# Reading a nanobody interface, one swap at a time

The starting design is a 120-residue nanobody that sits against an antibiotic biosynthesis monooxygenase from Flavobacteriia. Its CDR1 and CDR2 loops meet a helical surface rich in lysines, while CDR3 reaches across to the neighbouring strands. All structures and binding changes here are computed, not measured.

Target: MITRIVKLYFHPDKVQDFLDCFEDVKHKVNQFEGCRGMKLMRSETEVGLFFTYSQWDSESALENYRNSDTFKGLWSKIKPFFKEKSGAWTVADYYNGFNS

Starting nanobody: EVQLVESGGGLVQAGGSLRLSCAASGFTVSSYNTYWYRQAPGKEREWVAAIDYKGSIRYADSVKGRFTISRDNSKNTVYLQMNSLKPEDTAVYYCNVDDPEEPEFGPDYWGQGTQVTVSS

Predicted starting complex, target first:
């Protein structure tokens, strides 16, 4: 199981356009084969700053999603809304205190 | 090794037309998303038009109906046909591509830009 974290930073006046695009695809992502779930998080203090946090069965499952029309279609629509270049990281737990 | 070269800019009177070209080398342009941006002096860079890897086309509201993006795969080139030009369209125009498989942290390629100046 692997975790994918993506930073998305939009112009403030484009945030609603992004959220509309996200609504159209969010369930397709959650239901994509090998996806264990995805959540969208937004900054409490910086307008336009968002993160997605998703978990996948494997790197192959994540790669299948990233090669899909679901992902590619979403990305091509939201890139015009970015204020800053996005970032993305594939990570695994080093320590998980949530189960302590 | 990946390069984008914009051309076709110049001085034109209001109501005139220009066609910008973004010639790509080092990759196949039809496999990538291509975007046109512009930046006027003292302003932030602004998205203008896009053609994605599937050929789907989108425009900013400010240029809809006046600008047309197109792609010629045989020349590995993307065009921006700009009609009914206004002084507000004066800017440096940039083409930008991303790889739809690695858009988050893959190469983010930009051309050097081409100046468009629209006189009243």
């Amino acid at each position: 199981m692997i975790t994918r974290i993506v930073k998305l930073y939009f112009h403030p006046d484009k945030v609603q356009d992004f959220l509309d695009c996200f609504e159209d695809v969010k369930h397709k992502v959650n239901q994509f084969e090998g996806c264990r779930g995805m959540k969208l998080m937004r900054s409490e203090t910086e307008v336009g700053l968002f993160f997605t946090y998703s978990q996948w069965d494997s790197e192959s499952a994540l790669e299948n999603y990233r090669n899909s029309d679901t992902f590619k279609g979403l990305w091509s629509k939201i890139k015009p809304f970015f204020k800053e270049k996005s970032g993305a990281w594939t990570v695994a737990d080093y320590y998980n205190g949530f189960n302590s | 090794e990946v390069q984008l070269v914009e051309s076709g800019g110049g001085l034109v009177q209001a109501g005139g037309s220009l066609r910008l070209s973004c010639a790509a080398s080092g990759f196949t342009v039809s496999s990538y998303n291509t975007y046109w941006y512009r930046q006027a002096p003292g302003k932030e860079r602004e998205w203008v038009a896009a053609i994605d890897y599937k050929g789907s086309i989108r425009y900013a509201d400010s240029v809809k109906g006046r600008f047309t993006i197109s792609r010629d795969n045989s020349k590995n080139t993307v065009y921006l046909q700009m009609n009914s030009l206004k002084p507000e369209d004066t800017a440096v125009y940039y083409c930008n591509v991303d790889d739809p498989e690695e858009p988050e942290f893959g190469p983010d390629y930009w051309g050097q830009g081409t100046q468009v100046t629209v006189s009243s």

Numbering runs sequentially along each chain, without an antibody scheme. Binder Y53 and K54 meet target D69, and binder Y35, N96, D98 and D108 gather around target K79. Binder P103, E104 and F105 cover a hydrophobic patch formed by target F71, W75 and A88.

Each variant makes one swap in the incumbent, the best nanobody so far, and is compared with it.

## E104V

In CDR3, E104 forms salt bridges with target R4 and R66 and lies against F71, W75 and A88. What happens with a small, uncharged valine?

Result: Predicted affinity is about the same, so the starting design stays. Valine touches target W75, G87 and A88, and binder D52 gains a hydrogen bond to target S76. These contacts may offset the lost salt bridges.

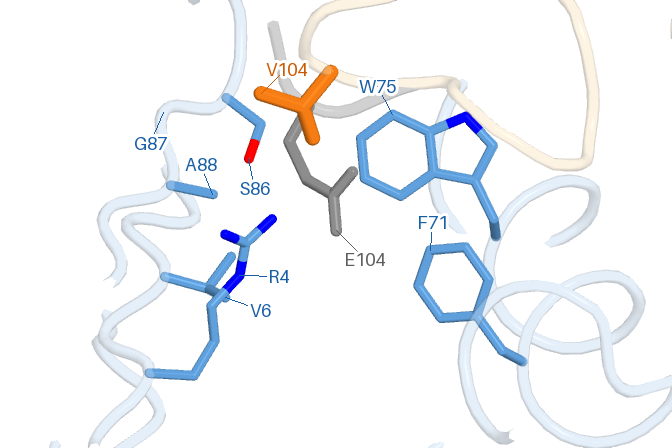
E104V near target R4, F71, W75 and A88, with the old side chain gray, the new one orange and target residues blue. In every panel, a dashed line is a polar contact in that particular model; the discussion ignores those that don't recur across predictions.

## F105M

Next door, F105 rests on target A88. How does a flexible methionine compare with the rigid ring?

Result: Predicted affinity rises sharply, and this variant becomes the incumbent. Methionine reaches both target G87 and A88, perhaps fitting these small residues more closely. Contacts shift elsewhere too: binder N33 and Y35 now meet target S76, while binder E101 loses its salt bridge to target K72.

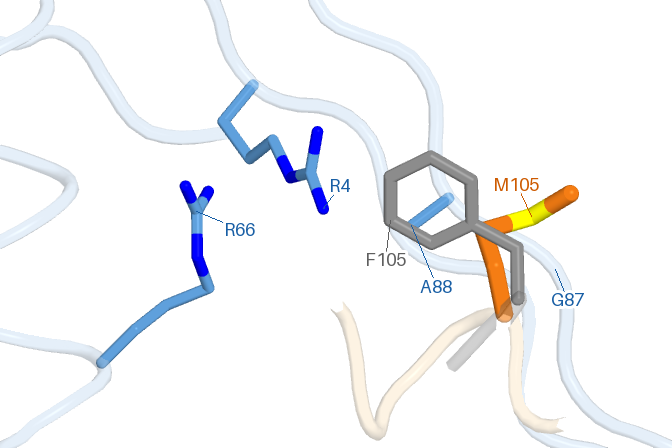
F105M beside target R4, R66, G87 and A88.

## D108A

CDR3's D108 lies against target K85 in the incumbent. What does trimming it to alanine do?

Result: Predicted affinity falls steeply, and aspartate stays. The variant has no reliable pose to inspect, but a negative charge plausibly matters so near target K79 and K85.

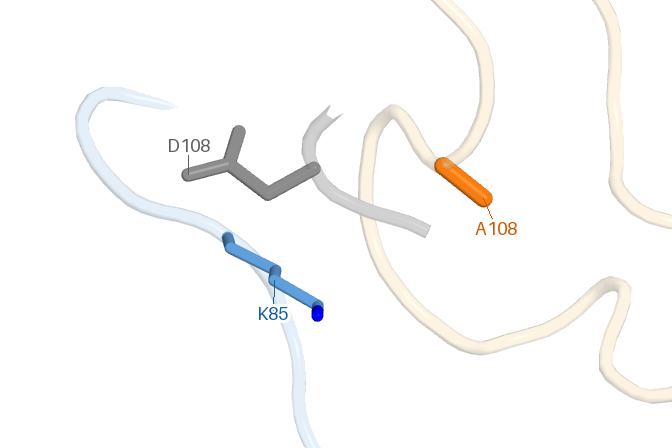
D108A laid onto the earlier design's pose, beside target K85.

## N96V

N96, in CDR3, hydrogen-bonds to target K79. How does valine, similar in size but nonpolar, fare?

Result: Predicted affinity is much lower, so the swap is dropped. Valine makes no consistent target contact, and binder N33 and Y35 lose touch with target S76. The lysine probably needs the hydrogen-bond acceptor that asparagine supplies.

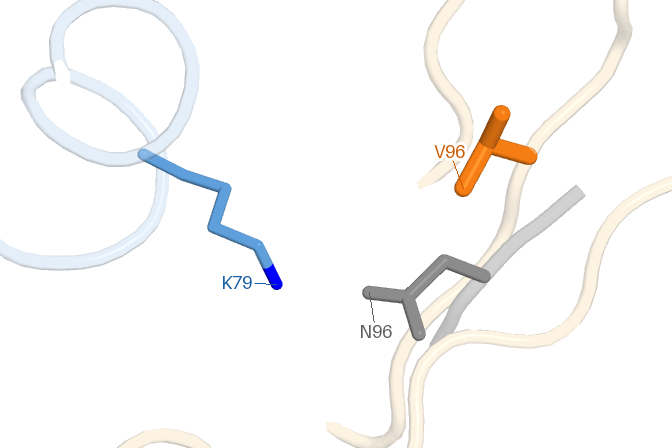
N96V beside target K79.

## Y53L

In CDR2, Y53 hydrogen-bonds to target D69 and leans on both D69 and K72. What if leucine takes its place?

Result: Predicted affinity falls, and the incumbent stands. Leucine still touches target K72 but loses D69, suggesting that a branched chain covers this surface less well than a flat ring.

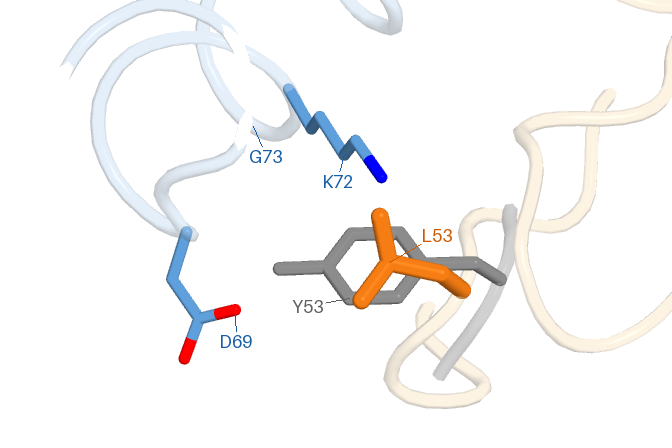
Y53L with target D69, K72 and G73.

## Y53R

The same tyrosine spans acidic D69 and basic K72 on the target. How does a positively charged arginine do there?

Result: A large fall in predicted affinity rules the swap out. Arginine forms a salt bridge with target D69 but also brings its charge close to K72. That repulsion, along with the missing ring, likely outweighs the new pairing.

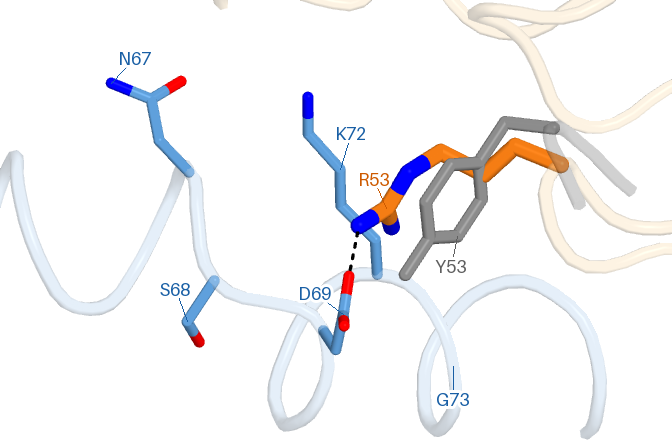
Y53R among target N67, D69, K72 and G73.

## D52K

D52, also in CDR2, only grazes target S76. What follows when lysine reverses its charge?

Result: Predicted affinity is far lower, no dependable pose emerges, and D52 is kept. Target K72 and K77 are nearby and may repel the longer, positive side chain. Even a position with little direct contact can be constrained by its surroundings.

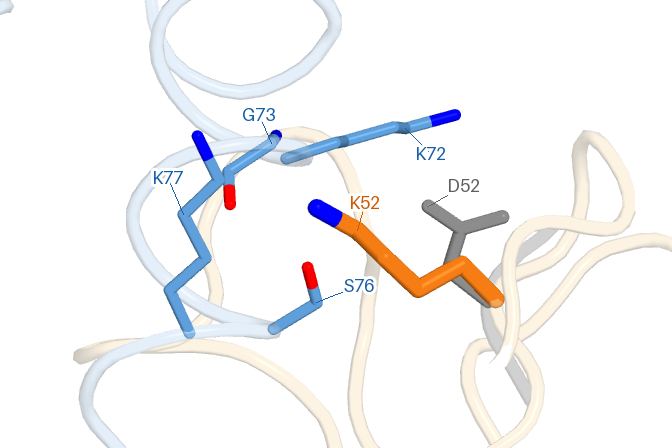
D52K laid onto the earlier design's pose, near target K72, S76 and K77.

## Y53F

Binder Y53 offers a ring to target D69 and K72, plus a hydrogen bond to D69. What does removing just its hydroxyl do?

Result: Predicted affinity rises, and Y53F joins F105M in the incumbent. The ring still covers both target residues, so the hydrogen bond appears dispensable. Elsewhere, binder D108 regains its salt bridge to target K79, which may contribute, while binder M105 slips off target G87.

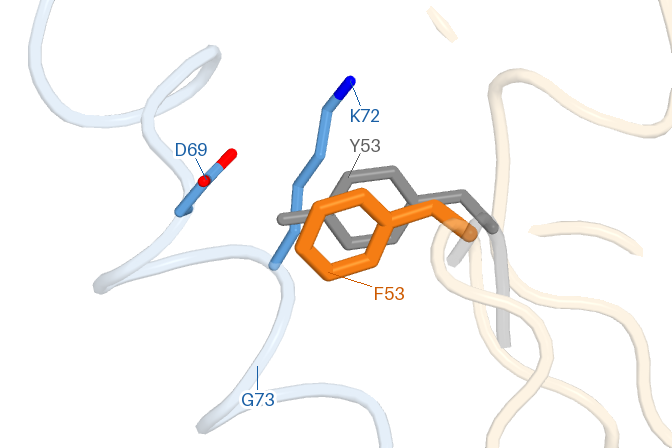
Y53F with target D69, K72 and G73.

## N33S

In CDR1, N33 hydrogen-bonds to the backbone of target K72 and touches S76. How does the shorter serine compare?

Result: Predicted affinity hardly moves, and asparagine remains. Serine only brushes target S76, but new contacts may compensate, including binder F53 against target G73 and a hydrogen bond from binder D98 to target W75.

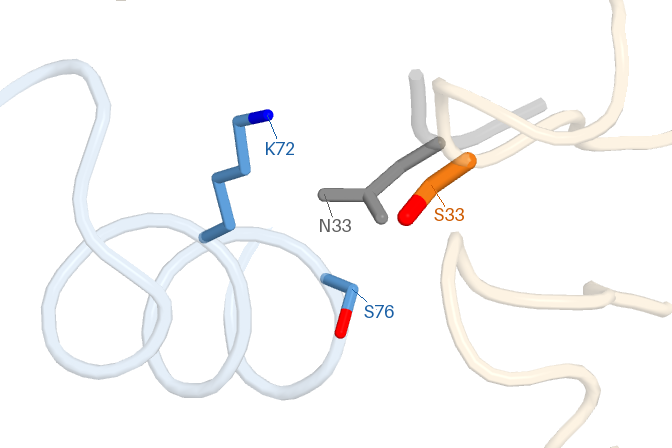
N33S beside target K72 and S76.

## Y35Q

CDR1's Y35 lies across target S76, K79 and P80. What happens with glutamine, which is polar but has no ring?

Result: Predicted affinity falls sharply, so tyrosine stays. The variant cannot be placed with confidence. Glutamine probably lacks the broad face needed to cover this stretch of helix.

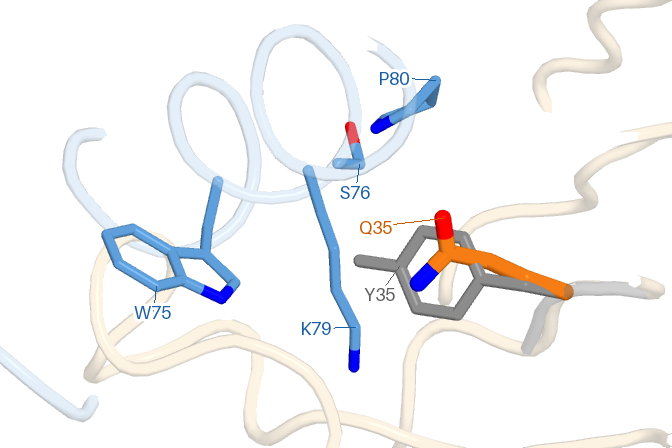
Y35Q laid onto the earlier design's pose, near target S76, K79 and P80.

## D108Q

Binder D108 now forms a salt bridge with target K79. How does a neutral glutamine, still capable of hydrogen bonding, fare?

Result: Predicted affinity is much lower, the pose is uncertain, and the swap is discarded. Together with the alanine variant, this suggests that the position needs aspartate's charge and that polarity alone is insufficient.

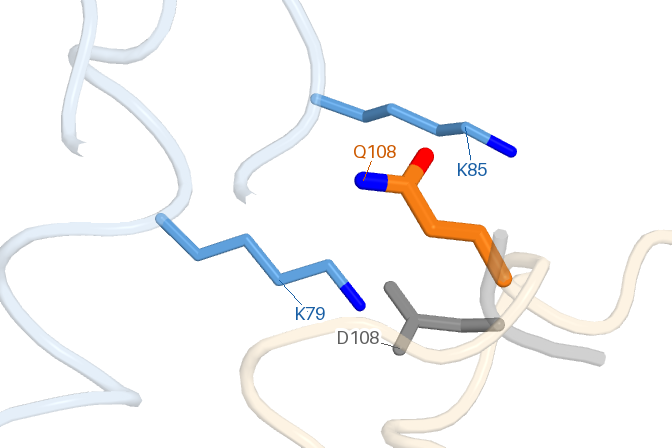
D108Q near target K79 and K85.

## Y35P

Back in CDR1, Y35 covers target S76, K79 and P80. What does proline's compact ring do in its place?

Result: Predicted affinity falls a long way, with no trustworthy pose, and the incumbent holds. Proline removes the aromatic surface and may also distort the nanobody's backbone.

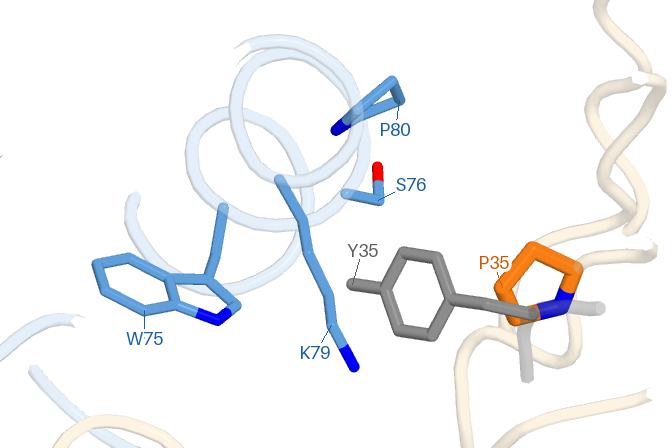
Y35P near target W75, S76, K79 and P80.

## F53M

Binder F53 rests against target D69 and K72. How does exchanging phenylalanine for methionine play out here?

Result: Predicted affinity is far lower, and phenylalanine is retained. Like leucine, methionine keeps target K72 but loses D69. This site seems to prefer an aromatic ring, even though the same exchange helps at binder position 105.

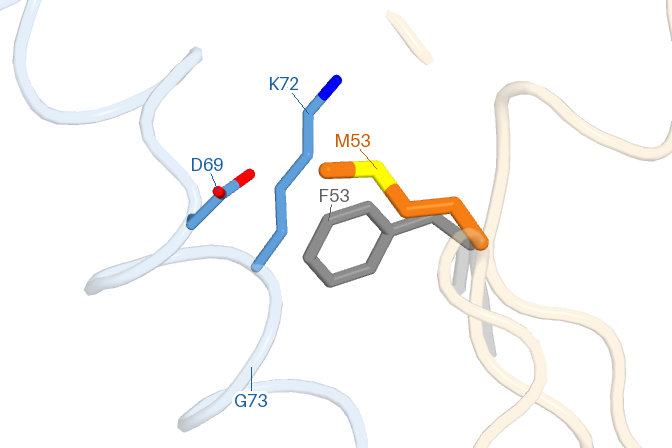
F53M with target D69, K72 and G73.

## Y35N

Asparagine is much shorter than binder Y35, which reaches target S76, K79 and P80. What comes of this swap?

Result: Predicted affinity again falls steeply, no convincing pose is found, and Y35 stays. Asparagine, glutamine and proline all lack a large aromatic face, the likeliest common cause.

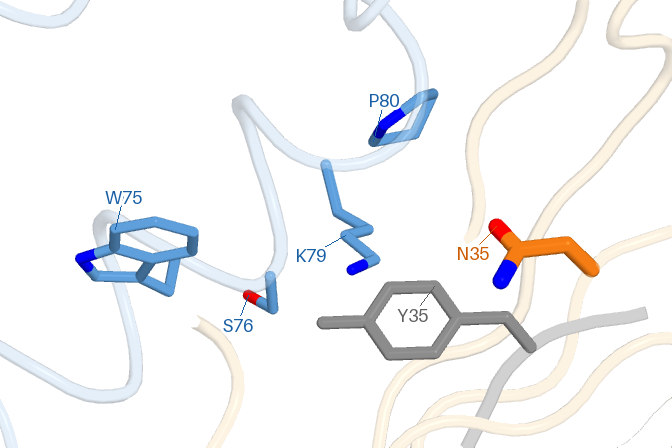
Y35N near target W75, S76, K79 and P80.

## P100F

In CDR3, P100 makes only glancing contact with target N67. What does a bulky phenylalanine change?

Result: Predicted affinity is higher, and P100F is carried forward. Its own contact does not explain the gain, since phenylalanine also just skims target N67. Removing proline may let the loop settle differently: binder P103 now meets target W75, and binder M105 returns to target G87.

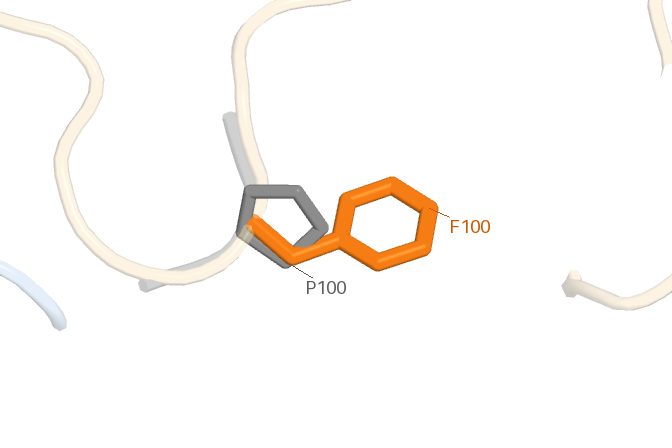
P100F, with no target residue close enough to be drawn.

## P103I

Further along CDR3, P103 nestles against target F71 and W75. How does hydrophobic isoleucine suit those rings?

Result: Predicted affinity is much lower, so this proline stays. Isoleucine touches the same rings, but binder E102 loses its salt bridge to target R4, and binder E104 no longer lies against target R66. Proline's rigidity may hold those neighbours in position.

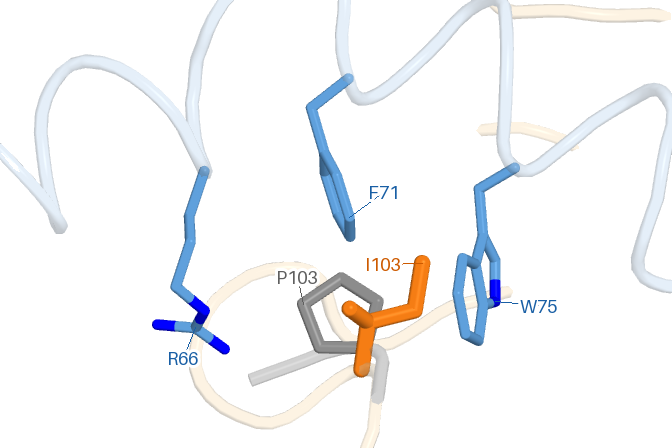
P103I beside target R66, F71 and W75.

## K54R

CDR2's K54 touches target D69 and forms a salt bridge with it. What if arginine supplies the charge?

Result: Predicted affinity is essentially unchanged, and the incumbent keeps lysine. Arginine makes the same contacts, so either positive side chain seems to serve.

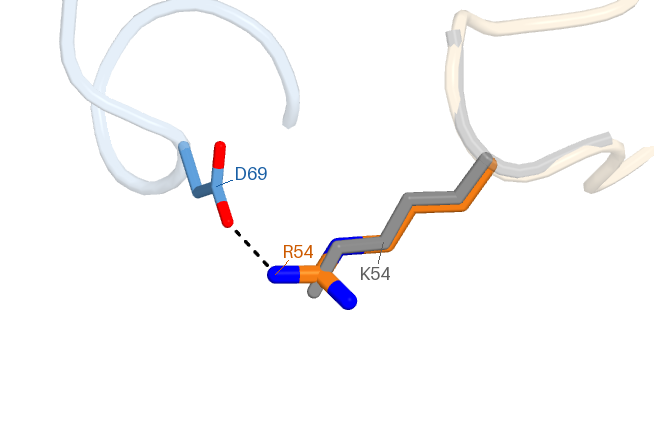
K54R beside target D69.

## The final design: Y53F/P100F/F105M

The best design carries Y53F/P100F/F105M. Its predicted affinity is far higher than the starting design's, and its interface is modelled with confidence.

Final nanobody: EVQLVESGGGLVQAGGSLRLSCAASGFTVSSYNTYWYRQAPGKEREWVAAIDFKGSIRYADSVKGRFTISRDNSKNTVYLQMNSLKPEDTAVYYCNVDDFEEPEMGPDYWGQGTQVTVSS

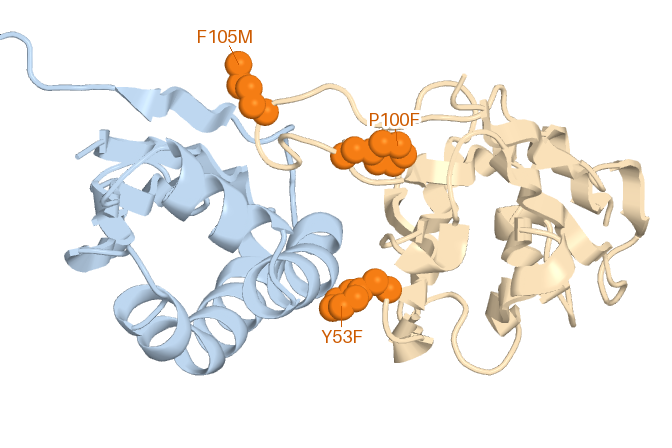
The final complex, with the target pale blue, the binder pale orange and the Y53F/P100F/F105M side chains as orange spheres.

## What this target wants from a binder

Around target K79, the predictions favor tyrosine at binder position 35, a hydrogen-bonding asparagine at 96 and a negative charge at 108. Binder D98 also pairs with that lysine, though no swap tests it. Near target D69 and K72, they favor an aromatic ring at binder position 53, preferably phenylalanine, with lysine or arginine at 54.

Across the target's hydrophobic patch and strands, the preferred CDR3 has proline at 103 and methionine at 105. Phenylalanine at 100 seems to help indirectly. There is some latitude at binder positions 104 and 33, which accept valine and serine respectively.

The predictions argue against putting a positive charge at binder position 52 or 53, removing the aromatic rings at 35 and 53, taking away target K79's polar partners, or exchanging binder P103 for another residue on hydrophobicity alone.